User: How does an antibody grip a surface where acidic side chains lie among hydrophobic ones and exposed strand backbone? My target is a bacterial YlxP-like protein.

Target: MILAQAIIHLELPEVHTLKGRRSVINSLKDRLKAFNISVLDISGSYAKEADIALAWLAHDARQSAQIRQSVERVLERHFGEYLWDLEFEEL

Starting Fv: VH: EVQLVQSGAEVKKPGASVKVSCKASGYTFVDRNMHWVRQAPGQGLEWIGYISPRKGRATYRRKFQGRVTMTADTSTSTVYMELSSLRSEDTAVYYCARKNLLVNALLYWGQGTLVTVSS VL: DVQVTQSPSSLSASVGDRVTITCRSSQSHEDSDGNNYISWYLHKPGKAPQLLIYEASNRLSGVPDRFSGSGSGTDFTLTISSLQPEDFATYYCQQKSMGQLTFGQGTKVEIK

This is the structural model for those sequences.
């Protein structure tokens, strides 16, 4: 059994309000619903950036890697207009 | 356990460059960003920037933009920070550091590398 | 960029004293409205910085309970309830913005 965690960082230069940021974060959460992933908004006070914590359980390293790749694919395909960064750790 | 081991002390003349290494072990190197922080004598901690080893992409504090270059060698699990056009005020201890994701803060630090810039 | 200002810059204290250090995050960001979570670090000469407190008030495992953090918004406090000999050091608060880290200027706690 694998417990994995990640943080997504997004830079949102065209967002000017926390309401606007919330819309982007909700879009990301909605696209991650298809995967068995816990998603937590840990963003700070600045509307032009977002930080999102992820956690998931997997049976083995292969399944964990597939979930990770699905997250990367969502970011590449649907959030590619933003500068984003992703860090992983398996526990 | 996570360990960050840095290269040894350096003495440089003004105008030269220095390249400090940070060898990482105890985790999957490409999955985590590496930060660099320095402290000049009598001064506070100063963040320099970070590199993503996976992407080879770095972000630098504006003050260092144009003088600092960070690179990563995935085959040796080593990050390098190069600072060019050295000045006396660049005399400092340079640290590499990595976040722990659960606490989302710099938990793991290298031992520090003293860089002295003197004529 | 967000600026982080600590107070005081230095202080003198005796073992057993209660020490309070404050950290103020700038409000210069036009769209700032959320929490400005900060971390606290201890730094001794010849040693790497040590994380004490994360997310304003969470004590890192292994950090003595005499250390506590509090605050929200832009104003944060580190308290040492009863100063011990090993606590003489420089303390830093640190905040993140746009993937960048900002340290306060530091508070040096010295023996009286």
């Amino acid at each position: 059994m694998i417990l994995a965690q990640a943080i997504i960082h997004l830079e949102l230069p065209e967002v000017h309000t926390l309401k606007g940021r919330r819309s982007v974060i909700n879009s990301l959460k909605d696209r991650l619903k298809a995967f068995n992933i816990s998603v937590l908004d840990i963003s700070g006070s600045y509307a032009k950036e977002a930080d999102i914590a992820l956690a998931w359980l997997a049976h083995d390293a292969r399944q964990s890697a597939q979930i990770r790749q699905s997250v990367e694919r969502v970011l590449e395909r649907h959030f590619g207009e933003y500068l984003w960064d992703l860090e992983f750790e398996e526990l | 356990e996570v360990q960050l081991v840095q290269s040894g002390a350096e003495v440089k003349k003004p105008g030269a460059s220095v390249k400090v290494s940070c060898k990482a072990s105890g985790y999957t190197f490409v999955d985590r960003n590496m930060h660099w922080v320095r402290q000049a004598p009598g001064q506070g901690l100063e963040w320099i920037g970070y590199i993503s080893p996976r992407k080879g992409r770095a972000t630098y504090r504006r003050k260092f933009q144009g003088r600092v270059t960070m690179t990563a060698d995935t085959s040796t699990s080593t990050v390098y920070m190069e600072l060019s056009s050295l000045r006396s005020e660049d005399t400092a201890v340079y640290y590499c550091a990595r976040k722990n994701l659960l606490v989302n803060a710099l938990l793991y630090w290298g031992q520090g590398t003293l860089v002295t810039v003197s004529s | 960029d967000v600026q982080v200002t600590q107070s005081p810059s230095s202080l003198s204290a005796s073992v057993g004293d209660r020490v309070t250090i404050t950290c103020r995050s700038s409000q210069s960001h036009e769209d700032s409205d959320g929490n400005n979570y900060i971390s606290w670090y201890l730094h001794k000469p010849g040693k790497a910085p040590q994380l004490l407190i994360y997310e304003a008030s969470n004590r890192l495992s292994g950090v003595p309970d005499r250390f506590s953090g509090s605050g929200s918004g832009t104003d944060f406090t580190l308290t040492i309830s009863s100063l011990q000999p090993e606590d003489f050091a420089t303390y830093y608060c640190q905040q993140k913005s746009m993937g960048q880290l900002t340290f306060g200027q530091g508070t040096k706690v010295e023996i009286k």

Advisor: It must cover the nonpolar patches while giving buried polar groups partners to replace water. Every structure and binding outcome here is computed, not measured. Numbering is sequential along each chain; antibody residues are marked VH or VL, and unmarked ones are the target's. The baseline is the best design so far.

User: VH D31 pairs with R68 and contacts F88, VH N33 hydrogen-bonds to D85 and E87, and VH R57 pairs with D85. Does VH D31W/N33K/R57V at least match the baseline?

Advisor: No, it is predicted to fall short. The tryptophan lies against R68, L86 and F88, but both salt bridges and the D85 hydrogen bond disappear. The added packing probably cannot repay those losses.

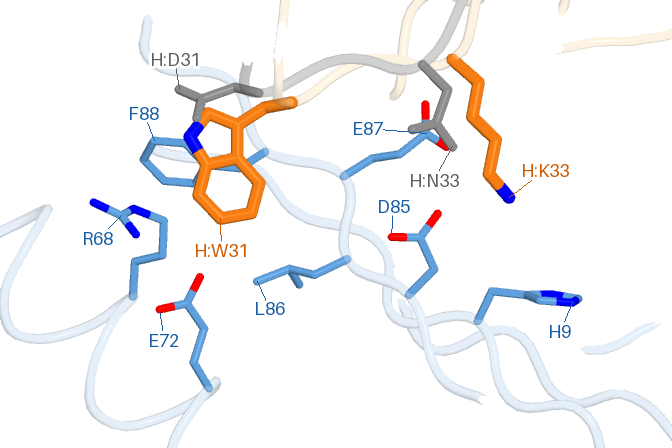
VH D31W/N33K near R68, D85, E87 and F88, with old side chains gray, new ones orange and target residues blue. These views use one predicted model apiece and draw its polar contacts as dashes; the text counts only contacts that most of the models share.

User: VL K96 grazes E49. Is VL K96R beneficial, detrimental or neutral?

Advisor: Neutral, as predicted. Arginine forms a salt bridge with D51, perhaps only offsetting the cost of shedding water. The baseline stays.

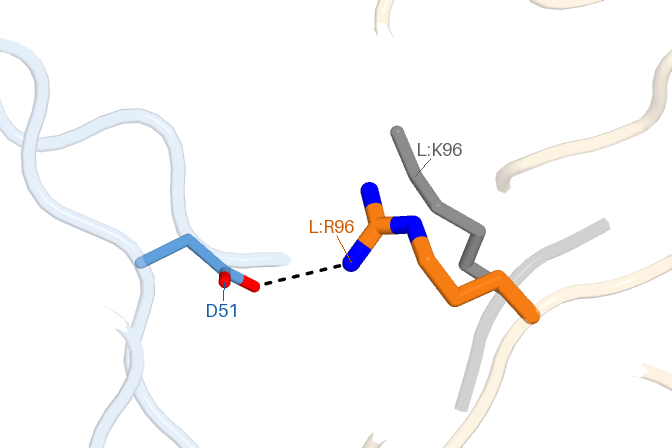
VL K96R beside D51.

User: VH L101 covers Q5, I7, E87 and F88, VH L102 meets Q5, and VL M98 contacts E11, Y46 and E49. Does VH L101T/L102Y with VL M98R compromise binding?

Advisor: Yes, severely, in the prediction. No reliable pose emerges. Replacing three nonpolar side chains plausibly undermines both CDR3 loops' packing.

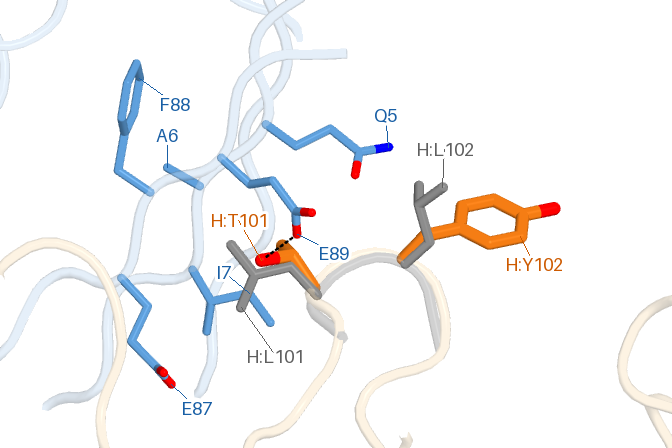
VH L101T/L102Y with Q5, I7, E87 and F88.

User: VH R32 bridges E87 and E89, VH L102 meets Q5, and VL G34 skims S45. Is VH R32W/L102G with VL G34D an improvement?

Advisor: No, it is a large predicted step backward. The arrangement is too uncertain to assign contacts. Removing the acids' positive partner may contribute, but that substitution is not isolated.

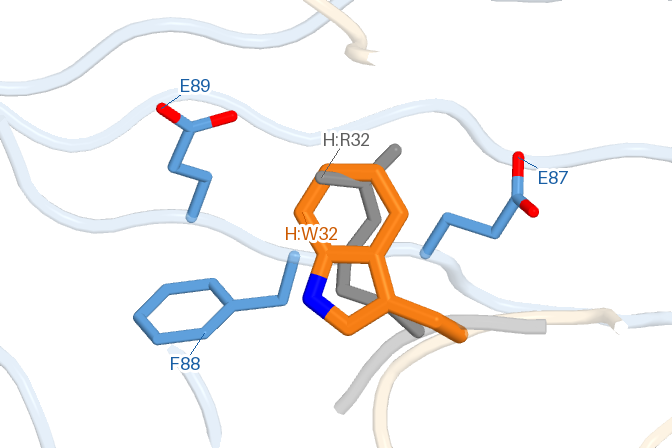
VH R32W with E87, F88 and E89.

User: Does VH L101H alone, replacing the leucine over Q5, I7, E87 and F88, leave affinity intact?

Advisor: No, predicted affinity drops sharply, and the antibody cannot be placed with confidence. This patch of strands seems to suit leucine's shape and nonpolar surface better than a polar ring.

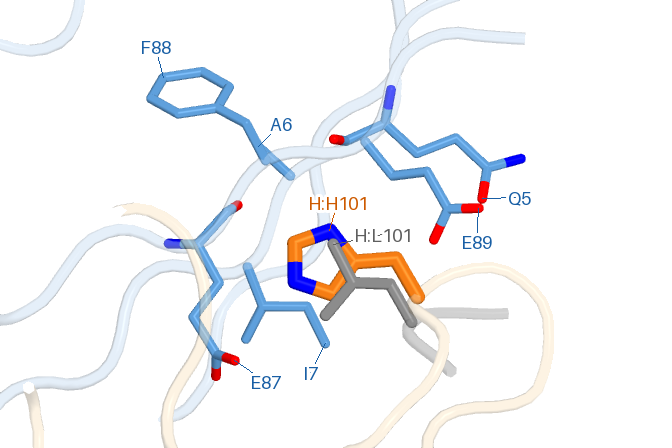
VH L101H with Q5, I7, E87 and F88.

User: VH R54 sits near the similarly charged R68, VL K96 grazes E49, and VL S97 brushes Y46 and E49. Does VH R54Y with VL K96R/S97G hold its own?

Advisor: Yes, it is predicted to surpass the baseline, and replaces it. Tyrosine hydrogen-bonds to E72 and rests on W84, while the VL arginine and glycine bond to the backbones of I42 and Y46, respectively. Relieving repulsion may help, though the three share the credit.

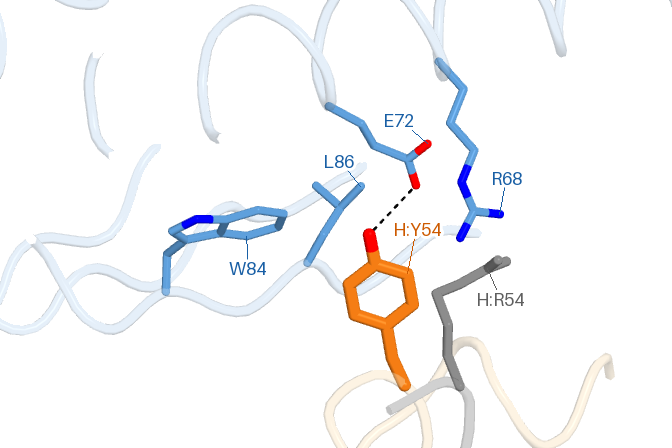
VH R54Y among R68, E72 and W84.

User: VH Y50, in CDR-H2, hardly reaches D85. Which label fits VH Y50E: beneficial, detrimental or neutral?

Advisor: Beneficial, by prediction, so it carries forward. Glutamate makes no lasting target contact. Elsewhere, VH R98 regains a salt bridge with E89 and VL Y37 bonds to the I42 backbone, while VH R57 loses its D85 pairing. These exchanges do not clearly explain the gain.

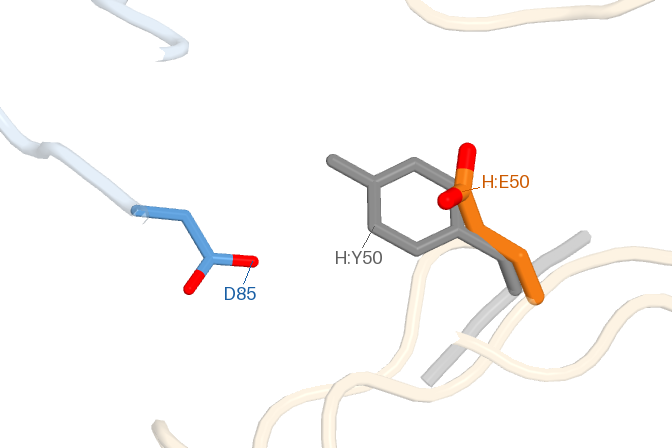
VH Y50E near D85.

User: VH Y54 engages E72 and W84, VL N35 skims D41 through S43, and VL Y37 lies along I42 through G44. Does VH Y54K with VL N35S/Y37M compromise binding?

Advisor: Yes, modelled binding weakens. Lysine pairs with E72 but sits near R68, serine has no stable contact, and methionine only brushes I42. Losing both tyrosines' packing and hydrogen bonds probably outweighs the new salt bridge.

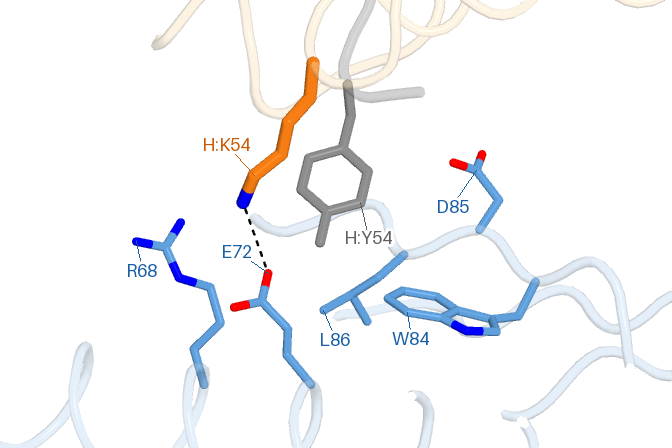
VH Y54K among R68, E72 and W84.

User: VH L101 covers Q5, I7, E87 and F88, VL S28 grazes S45, and VL D33 has no steady partner. Does VH L101I with VL S28A/D33Y improve on the baseline?

Advisor: No, it is predicted to be far worse. Isoleucine keeps only Q5 and I7, the alanine backbone bonds to S45, and tyrosine skims K29 and D41. Branching nearer the backbone may spoil isoleucine's fit, although the VL substitutions could also matter.

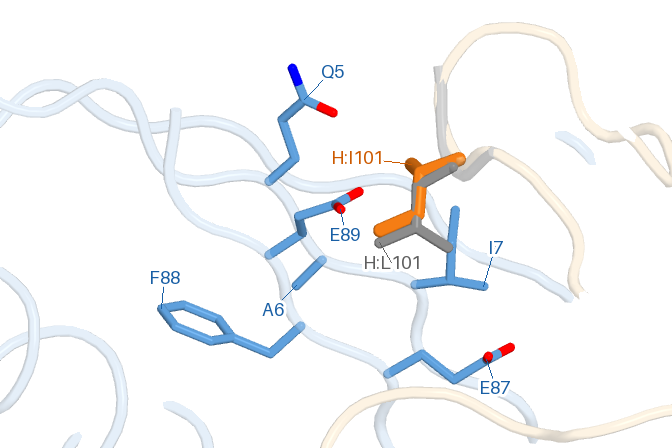
VH L101I with Q5, I7, E87 and F88.

User: VL D33 lacks a partner, VL R96 holds D51 and the I42 backbone, and VL M98 contacts Y46 and E49. Does affinity stay intact with VL D33W/R96Y/M98R?

Advisor: No, computed affinity drops. The pose shifts, both new aromatics make only glancing contact, and the new arginine keeps Y46 without the E49 bond. Giving up the D51 salt bridge is one likely cost.

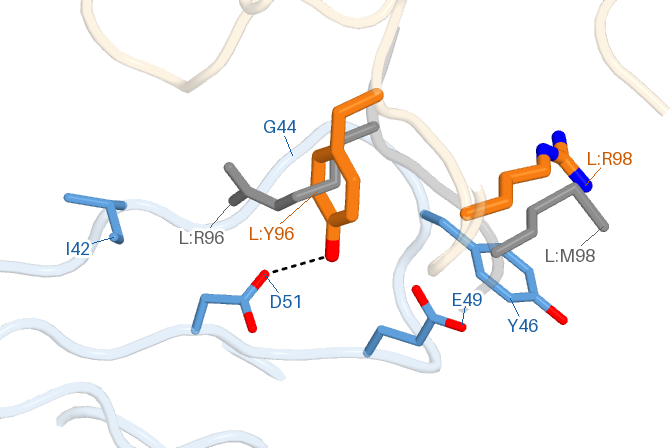
VL R96Y/M98R near I42, Y46, E49 and D51.

User: I need something at least as good as the baseline. Does VH Y54L, replacing the tyrosine on E72 and W84, clear that bar?

Advisor: No, the prediction puts it below. Leucine merely brushes R68, E72 and L86, suggesting that hydrophobicity alone cannot replace the ring and its hydroxyl.

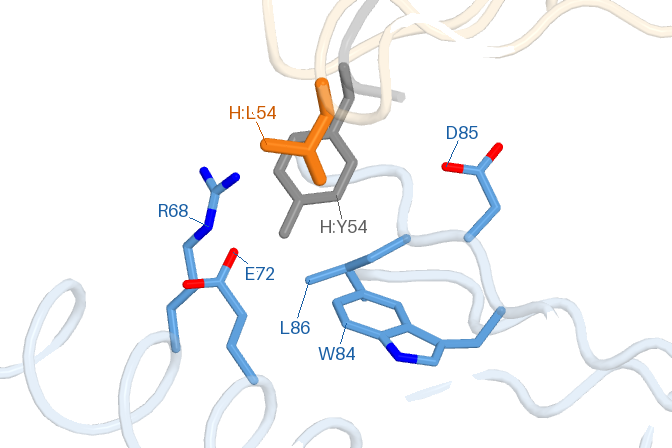
VH Y54L among R68, E72, W84 and L86.

User: How would you label VH Y54R, which replaces that same partner of E72 and W84?

Advisor: Strongly detrimental, as modelled. Arginine bonds to the L86 backbone instead, and VH E50 sits near the likewise negative D85. Losing tyrosine's contacts and disturbing its neighbours probably both count.

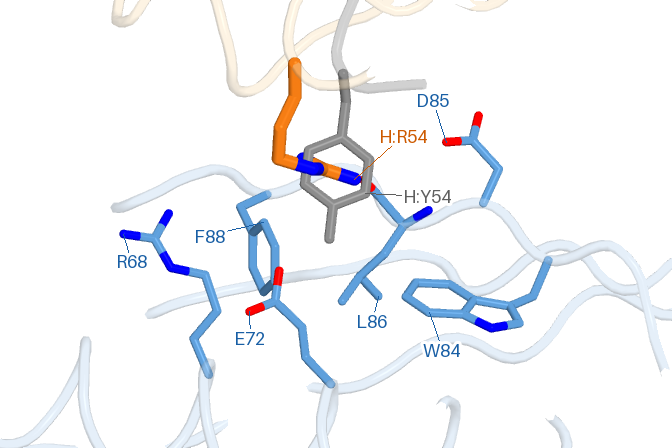
VH Y54R among E72, W84, D85 and L86.

User: Does VH Y54E, putting an acid where tyrosine meets E72 and W84, compromise binding?

Advisor: Yes, binding is expected to suffer. Glutamate loses the W84 packing and lies near E72, which likely repels it. With R68 also on this helical surface, either charge can meet its like.

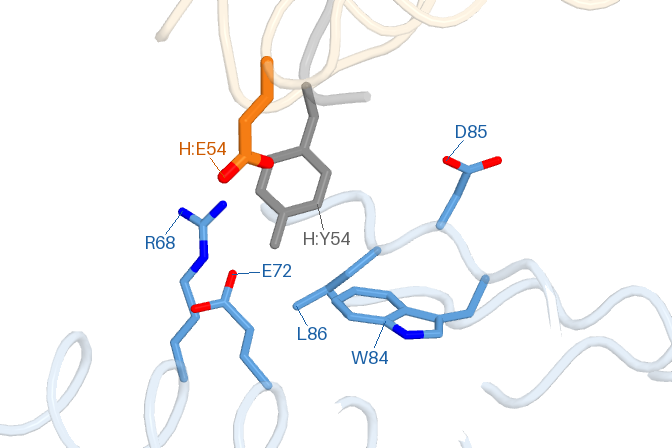
VH Y54E among R68, E72 and W84.

User: VH D31 contacts R68 and F88, VH N33 holds E87, and VL G97 grazes E49. Is VH D31T/N33H with VL G97Y a better candidate?

Advisor: No, it is a major predicted setback. Threonine keeps F88, histidine adds a D85 hydrogen bond, and tyrosine meets Y46. However, salt bridges from VH positions 31, 32 and 98 to R68, E87 and E89 vanish, which may outweigh those additions.

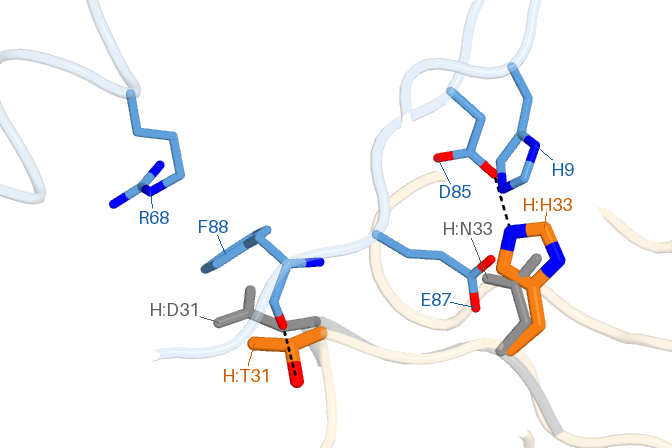
VH D31T/N33H near R68, D85, E87 and F88.

User: VH Y54 engages E72 and W84, VH L107 has no regular target contact, and VL M98 meets Y46 and E49. Does VH Y54R/L107A with VL M98D preserve affinity?

Advisor: No, predicted affinity falls. Arginine sits near R68, alanine stays out of contact, and aspartate bonds to Y46. VL R96 also lets go of I42 and D51, so both chains may contribute to the decline.

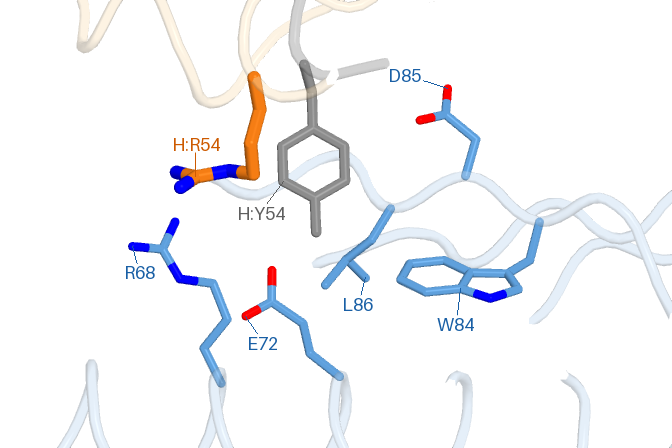
VH Y54R near R68, E72 and W84.

User: VH Y54 contacts E72 and W84, VH N104 skims I7 and I42, and VL G97 grazes E49. Does VH Y54R/N104R with VL G97S measure up to the baseline?

Advisor: Yes, it is predicted to exceed it and becomes the baseline. VH R104 lies across I7 and I42, bonds to the I42 backbone and pairs with D51. VH R54 rests against R68, and serine brushes Y46 and E49. Since VH Y54R alone does badly, VH R104 is a plausible contributor, but no candidate isolates it.

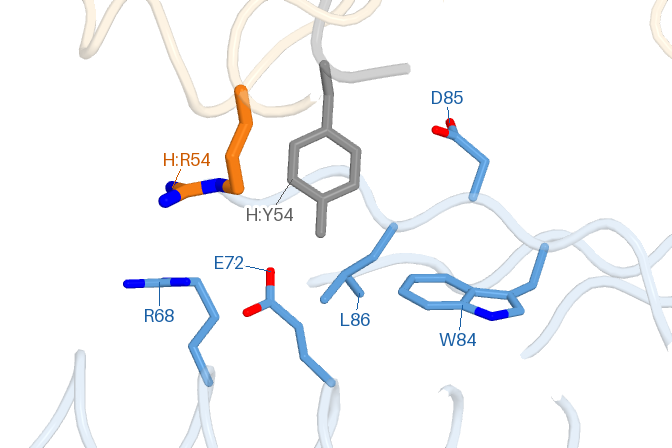
VH Y54R with R68, E72 and W84.

User: Which design ranks highest overall?

Advisor: That last candidate, predicted to be far better than the start, with a confidently modelled interface. Its net substitutions are VH Y50E/N104R and VL K96R.

Final Fv: VH: EVQLVQSGAEVKKPGASVKVSCKASGYTFVDRNMHWVRQAPGQGLEWIGEISPRKGRATYRRKFQGRVTMTADTSTSTVYMELSSLRSEDTAVYYCARKNLLVRALLYWGQGTLVTVSS VL: DVQVTQSPSSLSASVGDRVTITCRSSQSHEDSDGNNYISWYLHKPGKAPQLLIYEASNRLSGVPDRFSGSGSGTDFTLTISSLQPEDFATYYCQQRSMGQLTFGQGTKVEIK

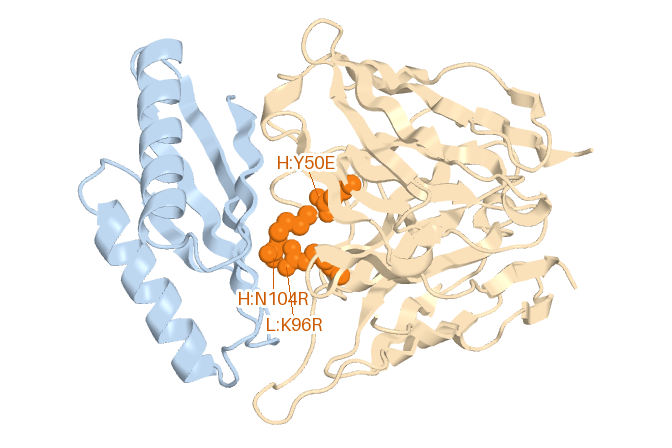
The whole complex, target pale blue and antibody pale orange, with VH Y50E/N104R and VL K96R side chains as orange spheres.

User: What does this target want from a binder?

Advisor: The predictions favor nonpolar packing flanked by positive charge. Leucine at VH 101 covers Q5 and I7, and methionine at VL 98 lies against Y46. Arginines meet the strand acids: VH R32 at E87 and E89, VH R57 at D85, VH R104 at D51, and VL R96 at E49 and D51. VH D31, VH N33 and VL Y37 supply hydrogen bonds, though most of these preferences rest on grouped substitutions.

In single comparisons, glutamate beats tyrosine at VH 50 for unclear reasons, and tyrosine beats leucine, glutamate and arginine at VH 54. The best design nevertheless has arginine there; tyrosine alongside VH R104 is untested. The predictions argue against polar or differently branched side chains at VH 101, and against trading salt bridges for aromatic bulk.